# Shaping a nanobody against a polyketide cyclase family protein

Our target, an actinomycete protein of the polyketide cyclase/dehydrase and lipid transport family, or possibly one domain of it: MQDVEVRRHVAAPVERVWELATDLEGAPRVVSGIESVEVLTPGPFAVGTRWRETRRIFGRSATEEMTVTAVEPHRSYTTEASGPGVRYVSGFAFAPSAGGGTDVTASFGAEPTTTVARVLGALTAPLGRRAIAKALAQDVADIATAAERG

Our starting nanobody: QVQLVESGGGLVQAGDSLTLSCAASGRTFSIQYMGWFRQHPGKEREFVASISWSGSTTYYADSVKGRFTISRDDVKNMVYLQMNSLKPEDTAVYYCAANDIEAESKLAELYDYWGQGTQVTVSS

In silico complex, binder last:
Amino acid sequence: MQDVEVRRHVAAPVERVWELATDLEGAPRVVSGIESVEVLTPGPFAVGTRWRETRRIFGRSATEEMTVTAVEPHRSYTTEASGPGVRYVSGFAFAPSAGGGTDVTASFGAEPTTTVARVLGALTAPLGRRAIAKALAQDVADIATAAERG
Amino acid sequence: QVQLVESGGGLVQAGDSLTLSCAASGRTFSIQYMGWFRQHPGKEREFVASISWSGSTTYYADSVKGRFTISRDDVKNMVYLQMNSLKPEDTAVYYCAANDIEAESKLAELYDYWGQGTQVTVSS
């Protein structure tokens, strides 16, 4: 599967956007696509943080276990998850905008780990990328809305 | 339903300037971002520039930054691409595109509406 990337300007300081983006327990109240979060490693958001995240997709609940694999405070973080025959990598980057506010870039990639997943991923890639991009865009928009309310 | 119509393409010399226009009609209130993609012969469409519907946020591909300027006229529902200092490698079919998603992307798959394309040819 190919990478997906979306971008958005948020009219709020980087620190505020970061705080909302990394508040795992608050995520179901902020991010409309997240049904629930179960934090597995309590404590500050850091490399090694793990949680189970449940989303409603096409009327069905899907749960993924997420792990933070990289953090640059107030700049970026990377998370990974695994599914049957697939490894998922998500990234979020935050930069001060020249005119004020924060430029957010969110990315998602799926790497098939089996031949069946690779073939299915290739056959459905355009539809999958669009659906993932729309979900990612909504996540970023929800965070932006919360951050801009202040 | 959103309809997009490009205009302004043509043949120019290297170093020249050209302005592309894109007229949007139909249910334009749903548009969140508009932009330009281009397609070189035998290649996939690549991102050129985009602008939020409000006109406050713009994005550019690195290859055109500093030379191209995207702008919007919300009264006329028009988006413009001012292309300065044109190079032979800018030769392509340029497409206007729009989406209704609350984030911008350089991925063509995020754009729901497309114009027919306009040819820009830059002679060396």

The site combines a target strand, Val4 to His9, with neighbouring Asp3 and a helical face running from Arg129 to Ala141. It is rich in positive charge, and the nanobody meets it mainly through CDR3.

Every structure and outcome here is a model's prediction, untested by experiment. Numbering is sequential along each chain, with no antibody scheme. Each design is compared with the parent, the best so far.

## Thr57Asn and Glu109Gly

Predicted affinity after these replacements falls below the parent's. Binder position 57, in CDR2, only grazes target His9 either way. Glu109, however, forms a salt bridge with target Arg129, which glycine cannot supply. That is the likelier cause.

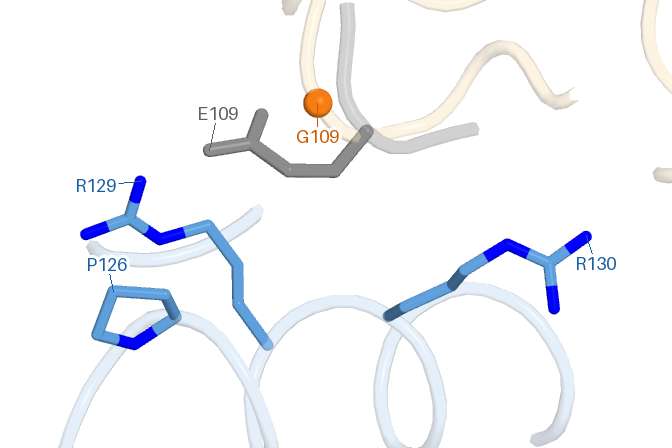
Glu109Gly beside target Arg129 and Arg130, with the old side chain gray, the new one orange and target residues blue. The close-ups each come from a single predicted structure, whose polar contacts are dashed; the description keeps to bonds found in a majority of the models.

## Leu107Gln and Tyr111His

With this pair, modelled binding improves. Leu107 only skims the start of the target strand, whereas glutamine's amide lets it hydrogen-bond to the backbone of Asp3 and Glu5 while resting against Val4. His111 has no lasting contact, so glutamine probably matters more. Both are carried forward.

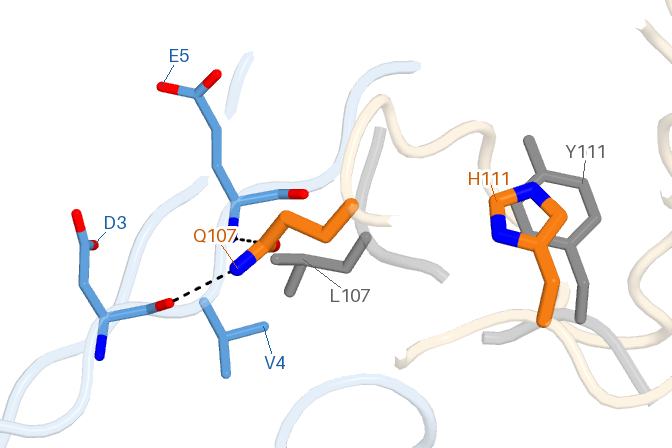
Leu107Gln and Tyr111His, with target Asp3, Val4 and Glu5.

## Ile101Tyr and Glu102Ile

These replacements are predicted to reduce affinity. Tyr101 keeps target Lys134 but leaves Ala137. Ile102 retains the backbone hydrogen bond to target Arg8 and lies against the helix, but gives up the Arg8 salt bridge. Greasy contact seems a poor trade for that charge pair.

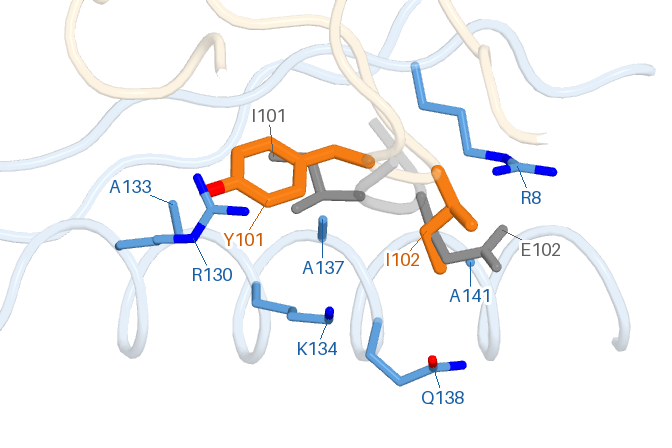
Glu102Ile and Ile101Tyr near target Arg8, Lys134 and Ala137.

## Lys106Asp, Gln107Glu and Leu110Phe

Built into the parent, these three greatly loosen predicted binding. Asp106 removes a positive charge near target Arg7, and Phe110 reaches additional target residues. But Glu107 abandons the strand for a salt bridge with Arg129, and binder Ser105 loses its bond to Glu5. Releasing the strand plausibly outweighs the gains.

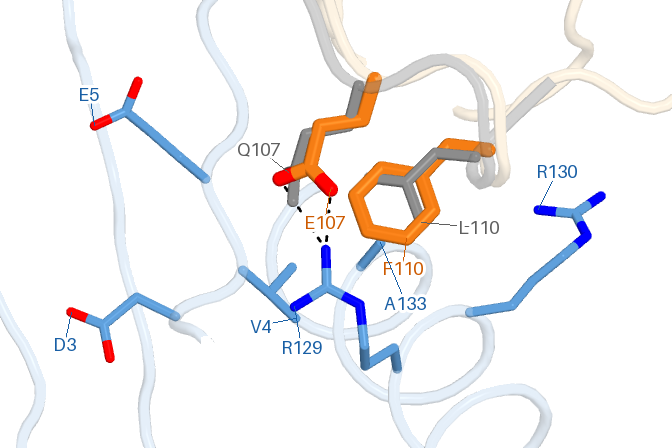
Leu110Phe and Gln107Glu, with target Asp3 to Glu5, Arg129 and Ala133.

## Phe29Tyr and Ile101Tyr

Now, with these two tyrosines, computed binding gets better. Position 29, in CDR1, makes no regular contact before or after. Tyr101 rests on target Ala133 and Lys134, while binder Glu109 gains a backbone hydrogen bond to Arg130. Both replacements stay, which points to Glu102Ile as the earlier problem.

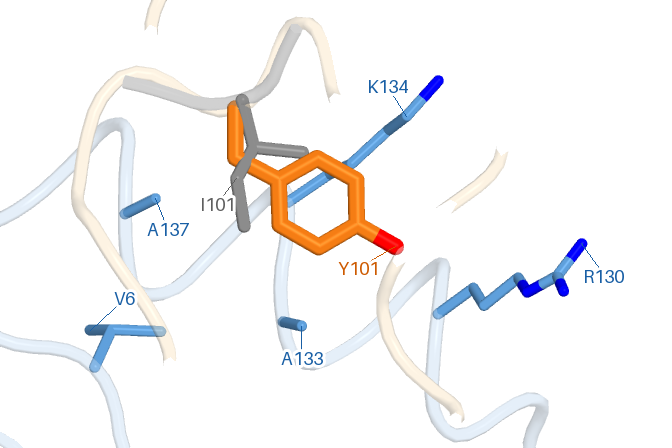
Ile101Tyr beside target Ala133, Lys134 and Ala137.

## Tyr101Ala and Ala103Pro

Here the prediction is a steep decline, and the model cannot place the binder reliably. In the parent, Tyr101 covers the helix and Ala103 nestles between target Val6 and Ala137. Alanine removes the ring and proline constrains the backbone; either could unsettle the loop.

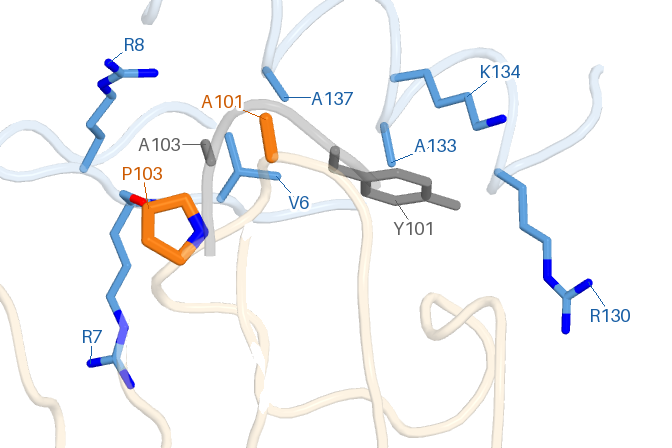
Tyr101Ala and Ala103Pro laid onto the parent's pose, near target Val6, Lys134 and Ala137.

## Tyr101Phe, Ala103Val and Gln107Phe

Expected affinity for this trio stands far below the parent's. Phe101 loses target Ala133, and Val103 extends to Val140. Phe107 still lies along the strand but cannot make glutamine's hydrogen bonds. Those lost bonds and crowding at 103 are both plausible causes.

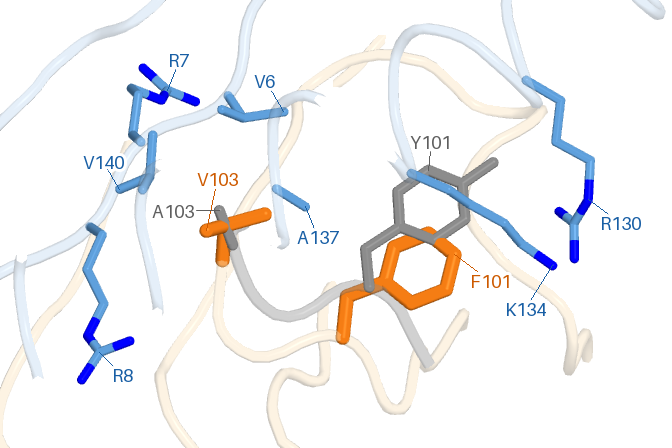
Ala103Val and Tyr101Phe, with target Val6, Lys134, Ala137 and Val140.

## Asn99Thr, Ser105Thr and Glu109Asp

For these conservative replacements, predicted binding improves. Position 99 stays clear of the target, Thr105 keeps the bond to target Glu5's backbone, and Asp109 keeps the Arg129 salt bridge and Arg130 backbone bond. Binder Asp112 settles against Arg130. So little changes that the contacts hardly explain the gain. All three go forward.

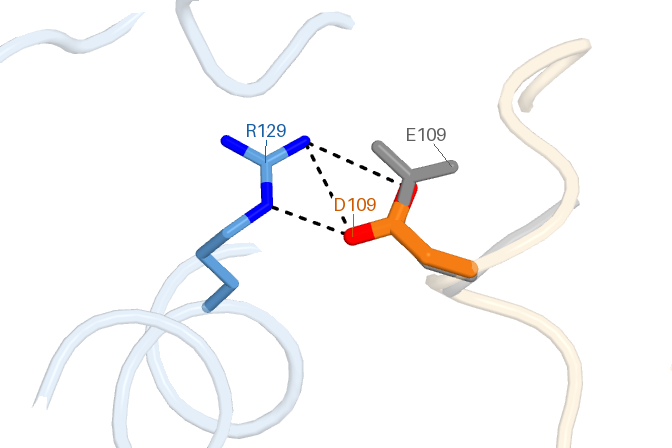
Glu109Asp beside target Arg129.

## Glu104Asp and Thr105Leu

This pair is predicted to cut affinity sharply. Glu104 holds target Arg7 through both a backbone-to-backbone hydrogen bond and a salt bridge, and Thr105 holds Glu5. Neither new residue keeps a stable contact. Leucine lacks threonine's hydroxyl, which may help explain why this stretch lets go.

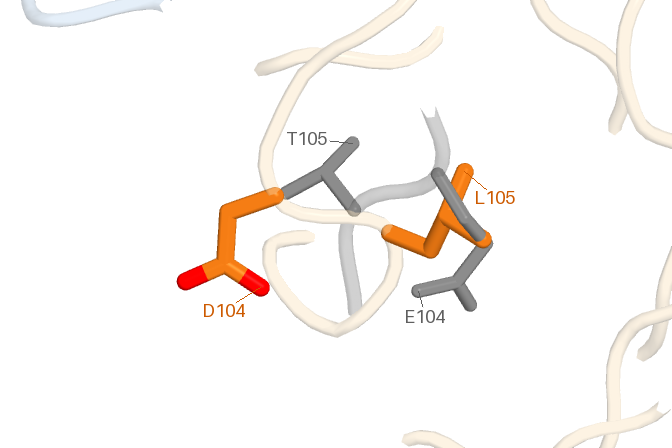
Glu104Asp and Thr105Leu, with the parent laid onto the new pose and no target residue near enough to draw.

## Tyr59Lys, Glu102Arg and Asp109Ala

Introduced together, these weaken modelled binding greatly and leave no trustworthy placement. The parent's Tyr59 leans on target Arg7, while Glu102 and Asp109 pair with Arg8 and Arg129. Swapping acids away and adding bases probably sets the binder against this positive surface.

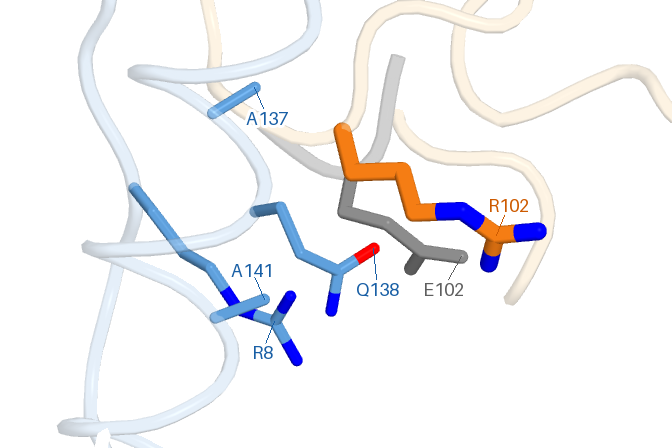
Glu102Arg laid onto the parent's pose, near target Arg8 and Ala141.

## Tyr101Ile, Glu102Asp and His111Tyr

When it comes to these three, predicted binding gets much worse. Ile101 touches the same helix residues as tyrosine, and Tyr111 has no persistent contact. Asp102 keeps its bonds to target Arg8 but no longer reaches Ala141. Side-chain length may matter, though the contacts poorly explain so large a drop.

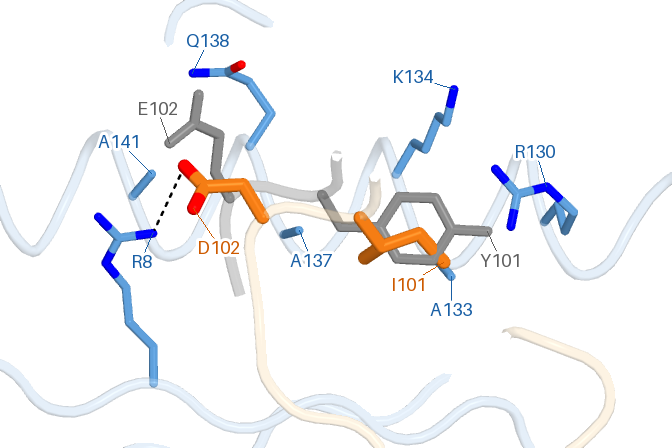
Tyr101Ile and Glu102Asp, with target Arg8, Ala133, Lys134 and Ala141.

## Thr57Tyr, Leu110Phe and Asp112Ile

The forecast here is a decline from the parent. Tyr57 now rests on target His9, and Phe110 adds Val4 to leucine's helix contacts. Ile112, however, forfeits the salt bridge with Arg130. Again, added bulk apparently fails to repay a lost charge pair.

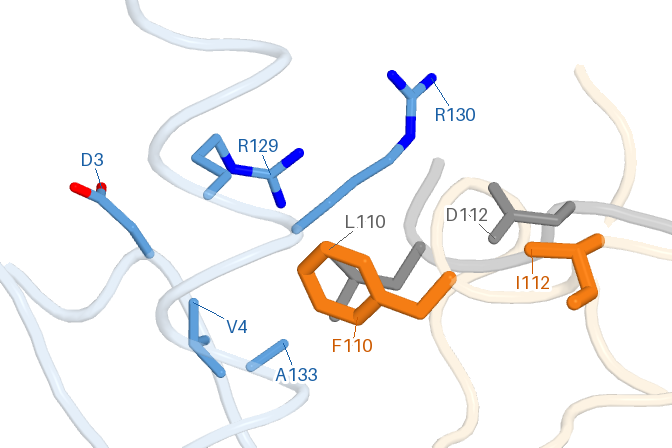
Leu110Phe and Asp112Ile near target Val4, Arg129 and Arg130.

## Gln107Pro and Leu110Phe

Computed affinity after these replacements sits far below the parent's. Phe110 covers the same target residues as leucine. Proline has no hydrogen-bond donor and leaves the strand, and binder Thr105 loses Glu5 too. Position 107 is the stronger suspect, although no design containing Phe110 has improved on its parent.

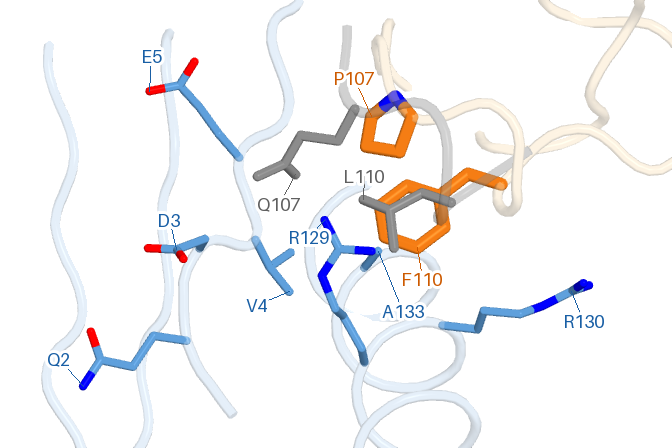
Leu110Phe and Gln107Pro, with target Asp3 to Glu5, Arg129 and Ala133.

## Tyr33Arg and Glu104Asp

With this combination, expected binding worsens. Arg33, in CDR1, loses tyrosine's faint contact with target Arg8. Asp104 preserves the Arg7 interactions this time, suggesting that Leu105 contributed to the earlier release. Elsewhere, binder Glu102 and Asp109 lose their backbone hydrogen bonds, so the cost may be indirect.

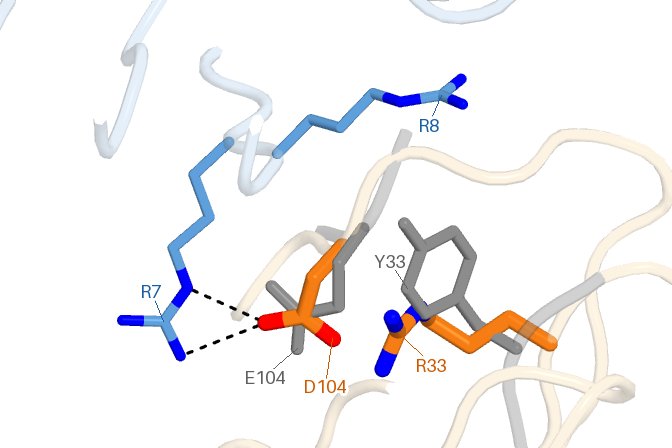
Glu104Asp and Tyr33Arg, with target Arg7 and Arg8.

## Asp100Glu and Tyr101Asn

These replacements are predicted to be roughly neutral. Glu100 drops aspartate's salt bridge with target Lys134, while Asn101 touches Lys134 but not Ala133. Neither that bridge nor an aromatic ring appears essential. The parent stays.

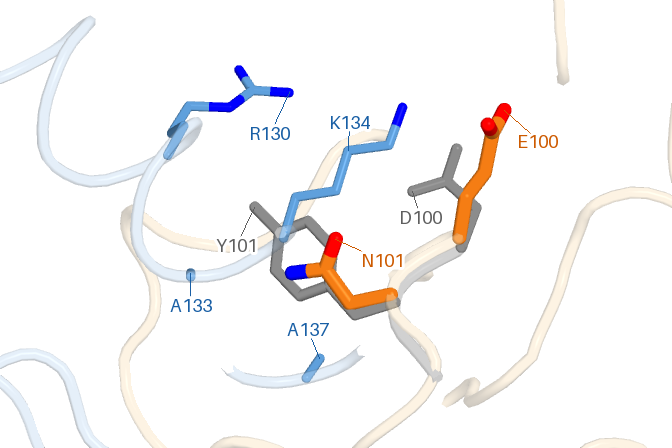
Tyr101Asn and Asp100Glu beside target Ala133 and Lys134.

## Gln107Lys and Asp109Trp

Placed in the parent, this pair loosens predicted binding severely. Lys107 merely brushes target Glu5, losing glutamine's backbone bonds. Trp109 bonds to the backbone of Asp3 and lies against Arg129, but cannot pair with its charge. Both losses probably count.

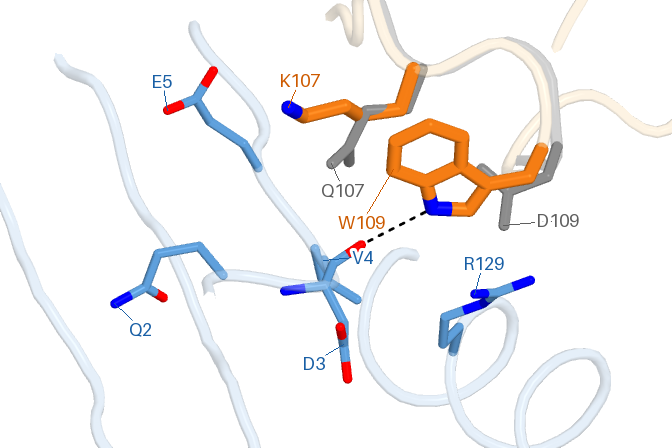
Gln107Lys and Asp109Trp, with target Asp3, Glu5 and Arg129.

## Ala103Val and Asp109Glu

Turning to these two, modelled binding gets much worse. Glu109 keeps the bonds to target Arg129 and Arg130, and it served in earlier parents. Val103 reaches Val140 and Ala141, while binder residues 100 to 102 each lose a helix contact. Valine may be too bulky, wedging its neighbours away.

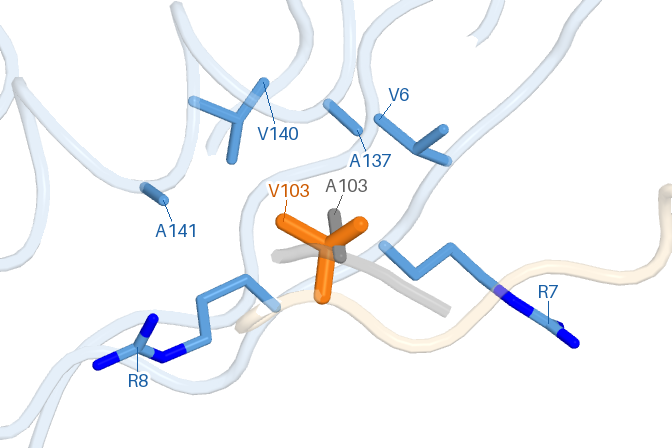
Ala103Val among target Val6, Ala137, Val140 and Ala141.

## What this target wants

The best design overall carries Phe29Tyr, Asn99Thr, Ile101Tyr, Ser105Thr, Leu107Gln, Glu109Asp and Tyr111His. It is predicted to bind far better than the start, with a confidently modelled interface.

Its sequence: QVQLVESGGGLVQAGDSLTLSCAASGRTYSIQYMGWFRQHPGKEREFVASISWSGSTTYYADSVKGRFTISRDDVKNMVYLQMNSLKPEDTAVYYCAATDYEAETKQADLHDYWGQGTQVTVSS

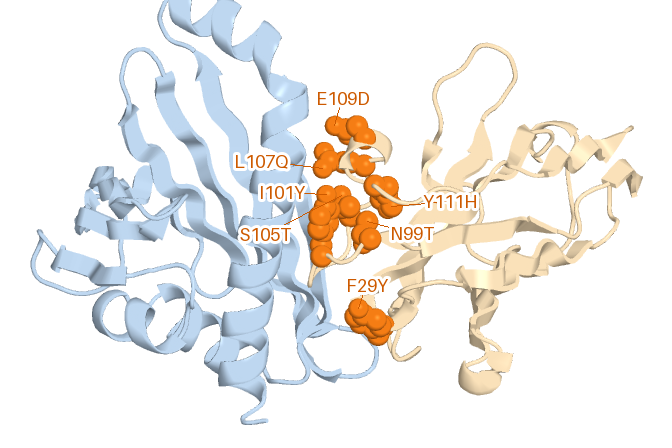
The final complex, target pale blue and binder pale orange, with side chains that differ from the start as orange spheres.

The predictions favor acids facing the target's arginines: binder Glu102 for Arg8, Glu104 for Arg7, Asp109 for Arg129 and Asp112 for Arg130. Along the strand, they favor backbone pairing at 102 and 104, a small hydroxyl side chain at 105, and glutamine at 107 to hold the backbone of Asp3 and Glu5.

They also favor modest nonpolar contacts, with alanine at 103 between target Val6 and Ala137, and leucine at 110 on the helix. Tyrosine suits 101, though that position shows some tolerance.

Because replacements came in groups, these assignments remain inferences. They argue against adding positive charge, enlarging 103, or trading salt bridges and strand hydrogen bonds for hydrophobic bulk.